# Mutating a nanobody against a helicase associated domain

A tryptophan one residue from the end of the chain is the landmark of this site, which otherwise consists of short loops and stretches of helix. The target is a helicase associated domain-containing protein from Streptomycetaceae, possibly just one domain of it, and the binder is a nanobody.

Target: MERARRRERARSSQWTTTWASNLAAARQYAERGGHLDVPRSHVETIDGTAHTLGIFIANQRARRAGLAPERVAELTALGMRWG

Starting nanobody: QVQLVETGGGLVQAGGSLRLSCAASGNNISVYAMGWYRQAPGKQRELVAAINNLEEPGYADSVQGRFTISRDNAKNAVYLQMNSLTPEDTAVYFCNARPLGLRPRSDRYDYWGQGTQVTVSS

Folding the sequences together gives this model.
Amino acid sequence: MERARRRERARSSQWTTTWASNLAAARQYAERGGHLDVPRSHVETIDGTAHTLGIFIANQRARRAGLAPERVAELTALGMRWG
Amino acid sequence: QVQLVETGGGLVQAGGSLRLSCAASGNNISVYAMGWYRQAPGKQRELVAAINNLEEPGYADSVQGRFTISRDNAKNAVYLQMNSLTPEDTAVYFCNARPLGLRPRSDRYDYWGQGTQVTVSS
């Protein structure tokens, strides 16, 4: 049981750099259309890795008040509309 | 295509203030998300502040509450008011424009100014 939890934490730890990965997917999407009004169901593929970008963006917009200021700034720089 | 020129940098004592200006030409900034970045010697360029076309701003944690980004689309300019400066704010400051909306392939990347030096002495 403890080894399985460590493997899950290791996989989760691998995904602790997930912000940068999701931001790269958001950047790629924005480069095509110049916005981050992403349909909730949209999946963005970058370097062979699929990202559920629509869900990611919806979550950030819904939880703006709880985001670290620099994350708000990074998405704002990509053209995110908050309101 | 847009050209960006930063002004307003200089030497200032800690605790002081500066206002940076970014004058744009060649296109209207209303079609860009605008931002300020900075790069100190030996460090990677970092985002300082951004503002979208709805005038919604965002700030790096290190400058939150001290810096204010604004845009004036009629004057085709973006500003950074910098208050309570510390030596850690010493850097070259760059204006950035990121296209919004559909663009030709040749016009889909960010545009950058040449930068303006800000030096904060202790």

Numbering is sequential along each chain, with no antibody scheme. Every structure and binding effect here came from computation, not experiment. Each candidate was made from, and compared with, the best design so far, called the reference.

## A50L and L54A

In CDR2, Ala50 sat against target Thr76 and Ala77, and Leu54 against target Arg81. Predicted recognition of the target was far poorer, with no reliable pose. Leucine may have crowded the helix, or alanine left Arg81 uncovered.

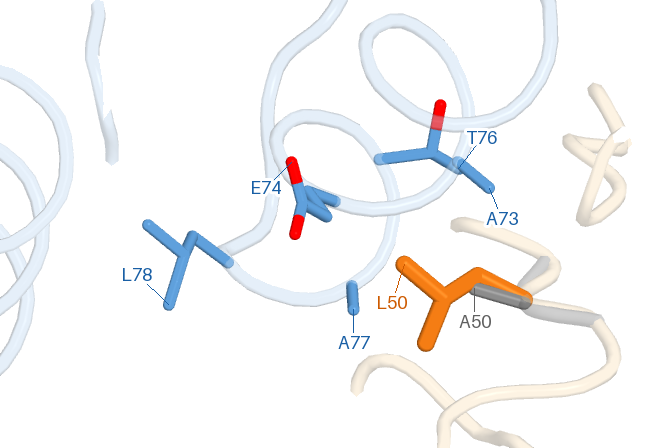
A50L overlaid on the reference pose near target Thr76 and Ala77, with the old side chain gray, the new one orange and target residues blue. Here and below, any dashes link polar atoms that lie close in one sampled model; only those that persist from model to model count as bonds in the text.

## I51L and N52D

CDR2's Ile51 grazed target Thr76, while Asn52 hydrogen-bonded to the target's Met80 backbone. The binder showed a large loss in predicted affinity and could not be placed confidently. Aspartate lacks asparagine's side-chain hydrogen-bond donor, a plausible but unisolated cause.

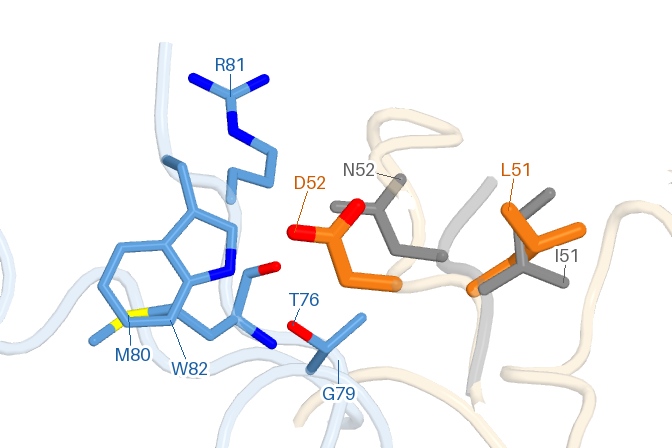
I51L and N52D overlaid on the reference pose near target Thr76 and Met80.

## Y32S and Y109T

Neither Tyr32 in CDR1 nor Tyr109 in CDR3 touched the target steadily. Modelled affinity rose above the reference, and this candidate replaced it. Thr109 rested against target Glu31, while Ser32 made no lasting contact. Shedding one or both rings perhaps eased the fit.

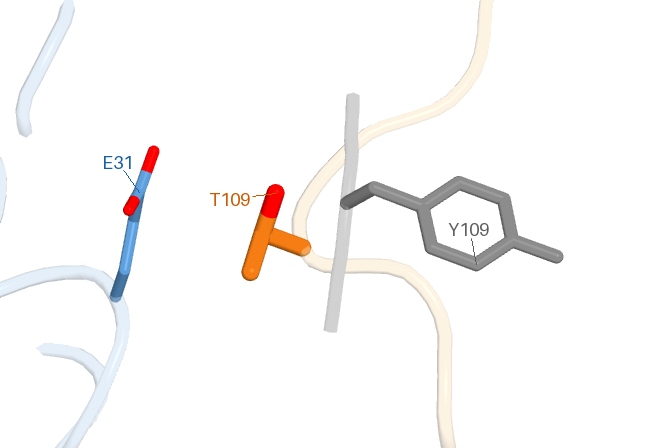
Y109T beside target Glu31.

## P57V and G58N

In CDR2, Pro57's backbone hydrogen-bonded to target Arg64, and Gly58 brushed target Val72, Ala73 and Thr76. Predicted recognition was much poorer, and the pose became uncertain. Proline and glycine both shape backbones, so either change could have distorted this segment.

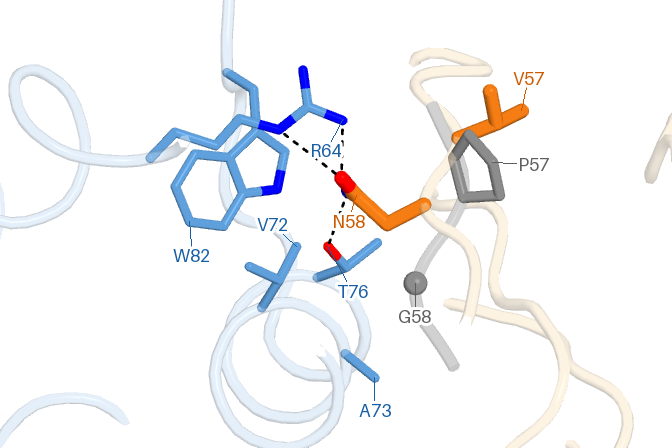
P57V and G58N near target Arg64, Val72, Ala73 and Thr76.

## E56Q and G58E

CDR2's Glu56 lay against target Trp82 and hydrogen-bonded to the backbone there and at Gly83; Gly58 skimmed the target helix. Computed affinity fell steeply, leaving no dependable pose. Either the carboxylate at 56 mattered or glutamate was too large for 58.

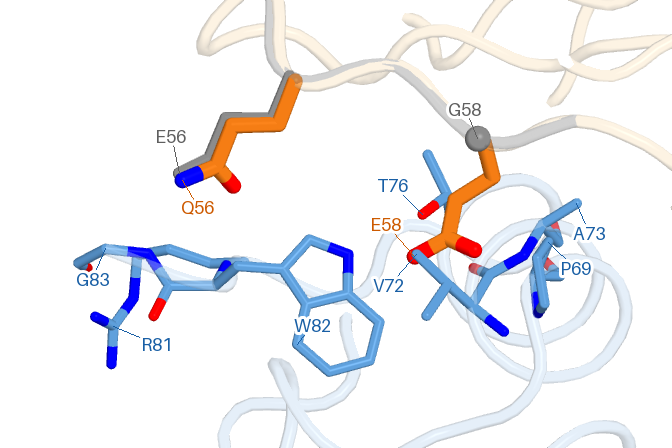
E56Q and G58E overlaid on the reference pose near target Thr76, Trp82 and Gly83.

## A50P

Ala50 nestled against target Thr76 and Ala77. Predicted affinity sank below the reference. Pro50 kept both contacts and reached target Ala73, while binder Asp61 gained a hydrogen bond to target Glu70 and binder Leu47 lost target Glu74. Proline, lacking a backbone NH, may have strained the strand.

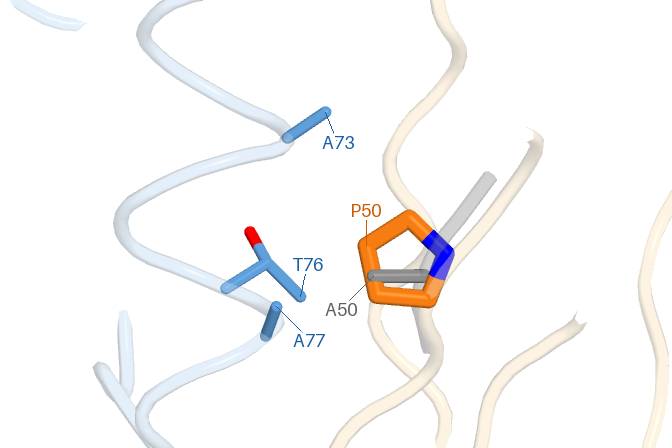
A50P against target Ala73, Thr76 and Ala77.

## R108K and T109N

In CDR3, Arg108 had no steady partner and Thr109 leaned on target Glu31. Predicted recognition was intact, and the reference stood. Neither new residue held a contact, suggesting that touching Glu31 was worth little.

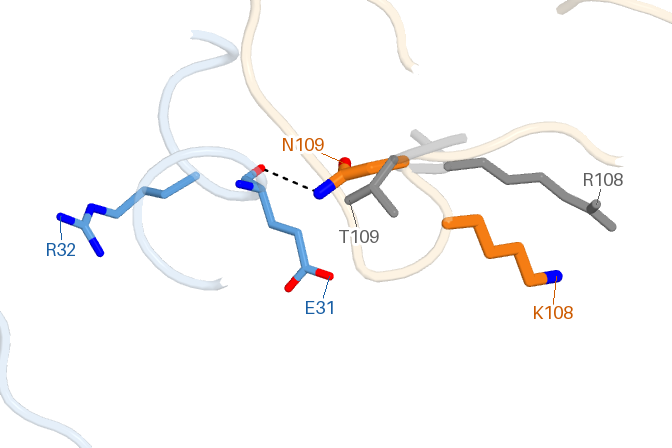
R108K and T109N near target Glu31 and Arg32.

## G58T and R103S

Gly58 lay lightly on the target helix, and CDR3's Arg103 grazed target Arg32 and Gly33. The binder suffered a large predicted loss in affinity, with no trustworthy pose. All the Gly58 replacements fared badly, hinting at little room there, though none was tested alone.

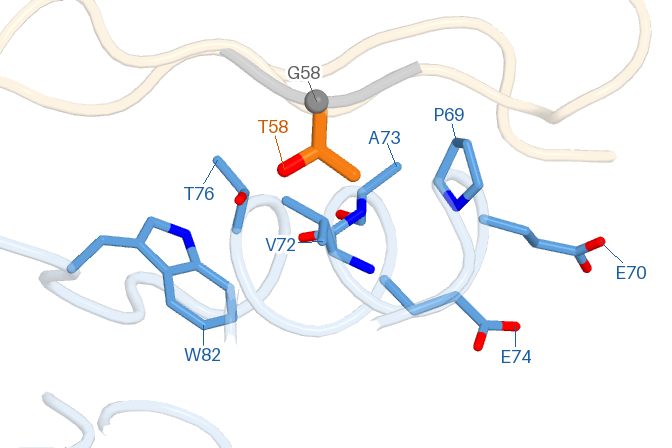
G58T overlaid on the reference pose near target Val72, Ala73 and Thr76.

## Y59F

CDR2's Tyr59 brushed target Pro69, Glu70 and Ala73. Expected affinity stayed level with the reference, which was retained. Phenylalanine made the same faint contacts, so the hydroxyl seemed dispensable.

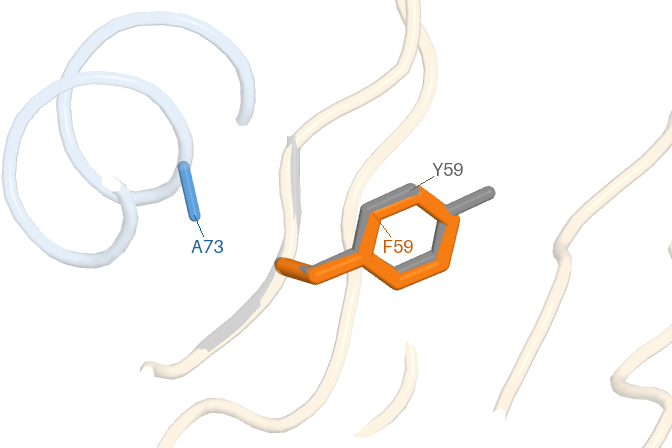
Y59F beside target Ala73.

## L100R

Leu100 in CDR3 only skimmed target Gly34, Leu78 and Gly79. Predicted recognition was better, making this the reference. Arg100 lay along target His35 and formed a salt bridge with target Asp37. Binder Ser32 and Arg98 engaged target Gly34, and binder Ala33 met target Ala77, although binder Asp61 and Gly101 lost hydrogen bonds. A long, positive side chain probably suited this polar loop better than leucine.

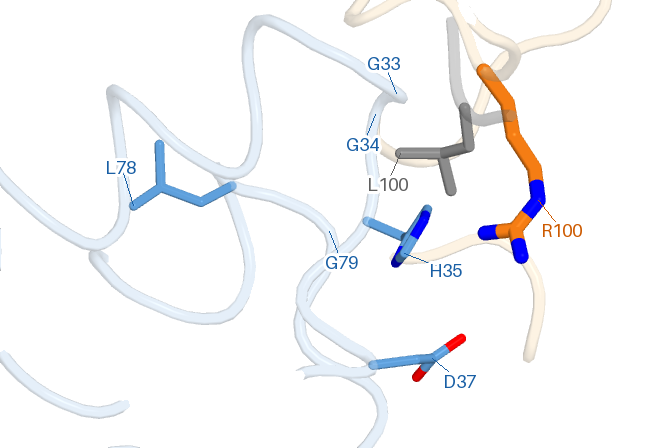
L100R near target His35 and Asp37.

## D110G

CDR3's Asp110 had no steady target contact. The binder showed parity in predicted affinity, and the reference was unchanged. Glycine touched nothing steadily either, as expected away from the interface.

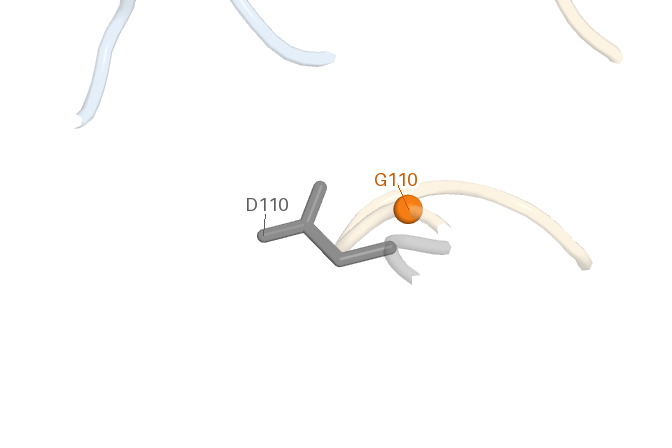
D110G, with no target residue close enough to draw.

## L102F

Leu102 in CDR3 grazed target Arg32 and Gly33. Modelled affinity held level, so leucine stayed. The ring made the same glancing contacts, apparently finding no pocket to fill.

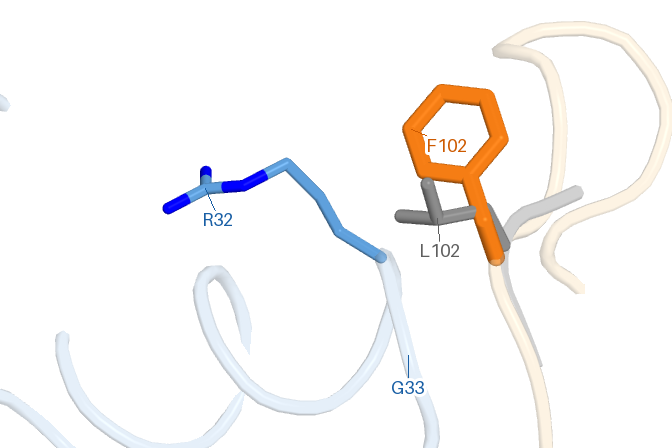
L102F near target Arg32 and Gly33.

## S32Y and Y59R

Ser32 now hydrogen-bonded to the target's Gly34 backbone, and Tyr59 brushed target Pro69, Glu70 and Ala73. Predicted recognition was poorer. Arg59 kept those light contacts, but Tyr32 lost the hydrogen bond and neighbouring Ala33 left target Ala77. Binder Asp61 and Arg103 picked up target Pro69 and Glu31, respectively. The restored tyrosine may have unseated CDR1, though Arg59 could share the blame.

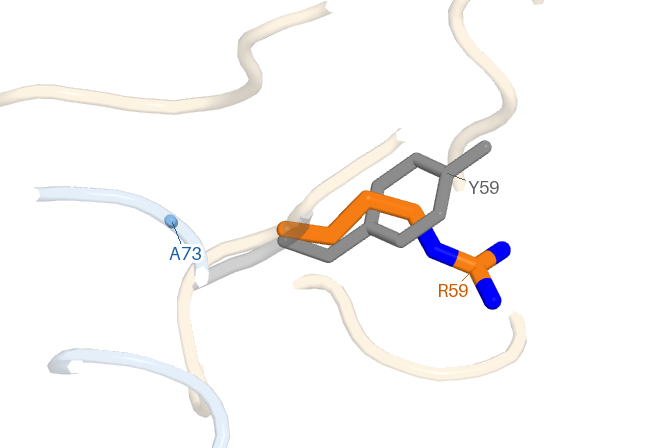
Y59R beside target Ala73.

## L54Y and E56A

Leu54 covered target Arg81, and Glu56 held the backbone of target Trp82 and Gly83. Computed affinity dropped sharply, and no convincing pose emerged. Alanine cannot make glutamate's side-chain hydrogen bonds, and tyrosine may have fitted poorly at 54.

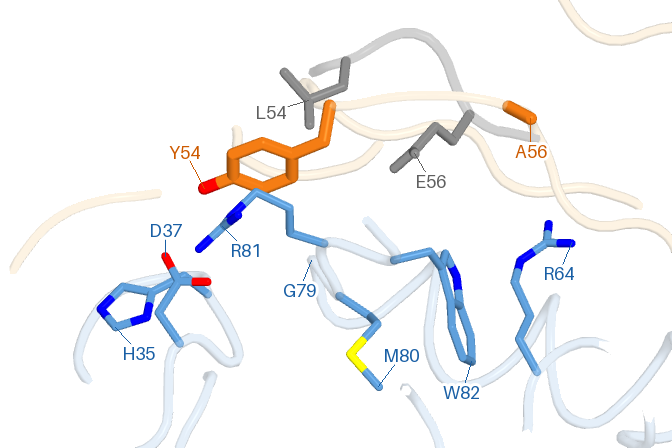
L54Y and E56A near target Arg81 and Trp82.

## A33L and E56F

CDR1's Ala33 touched target Ala77, while Glu56 gripped the target's last residues. Predicted affinity sank far below the reference, without a settled pose. Removing Glu56 again coincided with a large loss, although leucine could also have crowded Ala77.

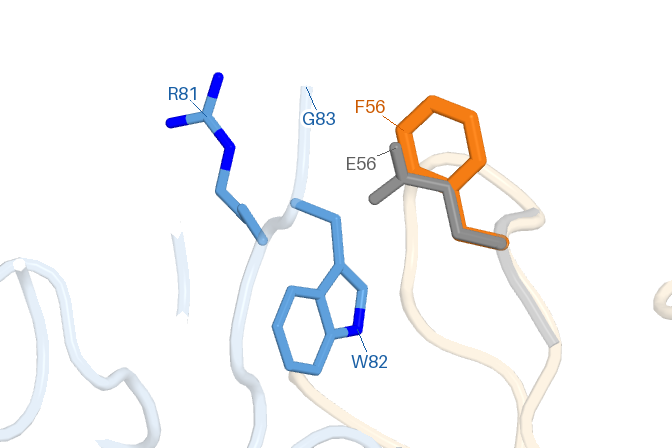
E56F overlaid on the reference pose near target Arg81, Trp82 and Gly83.

## R100K

Arg100 contacted target His35 and paired with target Asp37. Predicted recognition was intact, and arginine was kept. Lys100 merely grazed target Gly33, so the salt bridge was apparently not essential. Positive charge, or simply losing leucine, may explain the earlier gain.

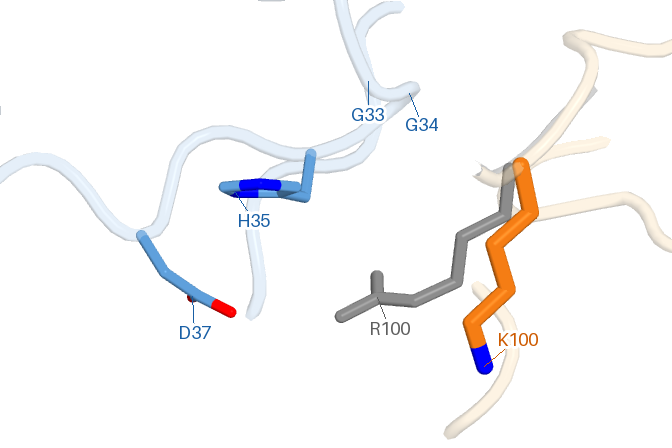
R100K near target Gly33, His35 and Asp37.

## N53D and P99I

CDR2's Asn53 brushed target Arg81, and CDR3's Pro99 brushed target Gly33 and Gly34. The binder showed a gain in predicted affinity and became the reference. Asp53 formed a salt bridge with Arg81, while Ile99 kept proline's light contacts. Binder Thr109 gained hydrogen bonds to the backbone of target Ala30 and Glu31, and binder Arg98 lost one to target Ala77. The charge pair, a relaxed CDR3, or both could be responsible.

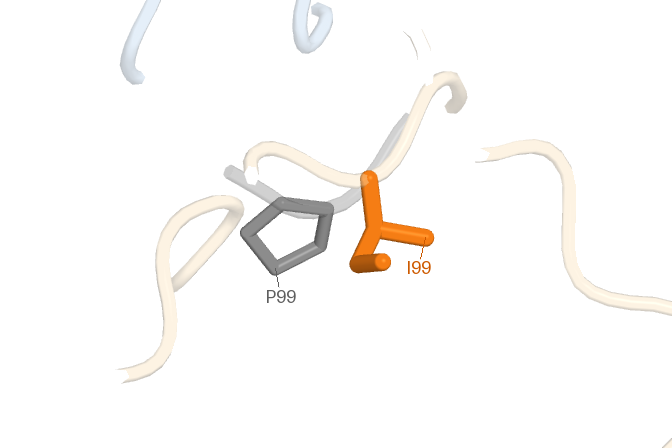
P99I, with no target residue close enough to draw.

## The resulting design

The best design carried Y32S, N53D, P99I, L100R and Y109T. It was predicted to bind far better than the start, with a confidently modelled interface.

Final nanobody: QVQLVETGGGLVQAGGSLRLSCAASGNNISVSAMGWYRQAPGKQRELVAAINDLEEPGYADSVQGRFTISRDNAKNAVYLQMNSLTPEDTAVYFCNARIRGLRPRSDRTDYWGQGTQVTVSS

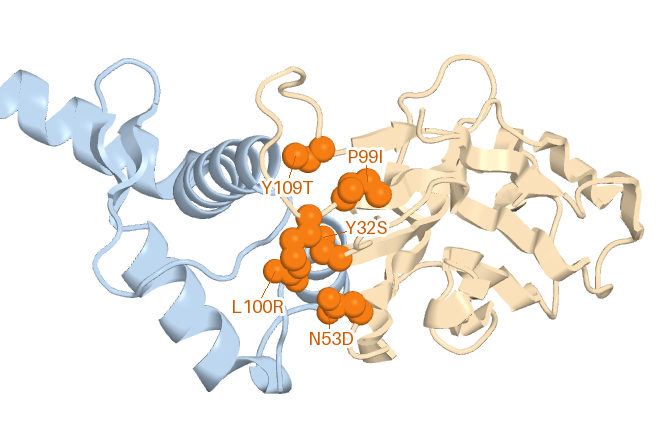
The final complex, with the target pale blue, the binder pale orange and the mutated side chains as orange spheres.

## What this target wants

The predictions favor a CDR2 that holds the target's tail: Asn52 and Glu56 for hydrogen bonds to the backbone of target Met80, Trp82 and Gly83, with Leu54 and an acidic residue at 53 against target Arg81. The target helix around Ala73, Thr76 and Ala77 appears to need a close fit, supplied by binder Leu47 and the small Ala33, Ala50 and Gly58.

Around the target's Gly34 loop, they favor arginine or lysine at binder position 100 and compact polar residues at 32 and 109. Binder positions 102, 108 and 110 tolerated the changes tried, as did 59 with phenylalanine.

They argue against proline at 50, bulk at 32, 33, 50 or 58, and replacing Asn52, Leu54, Glu56 or Pro57. Apart from A50P, these warnings rest on paired mutations, so they identify sensitive regions more securely than individual residues.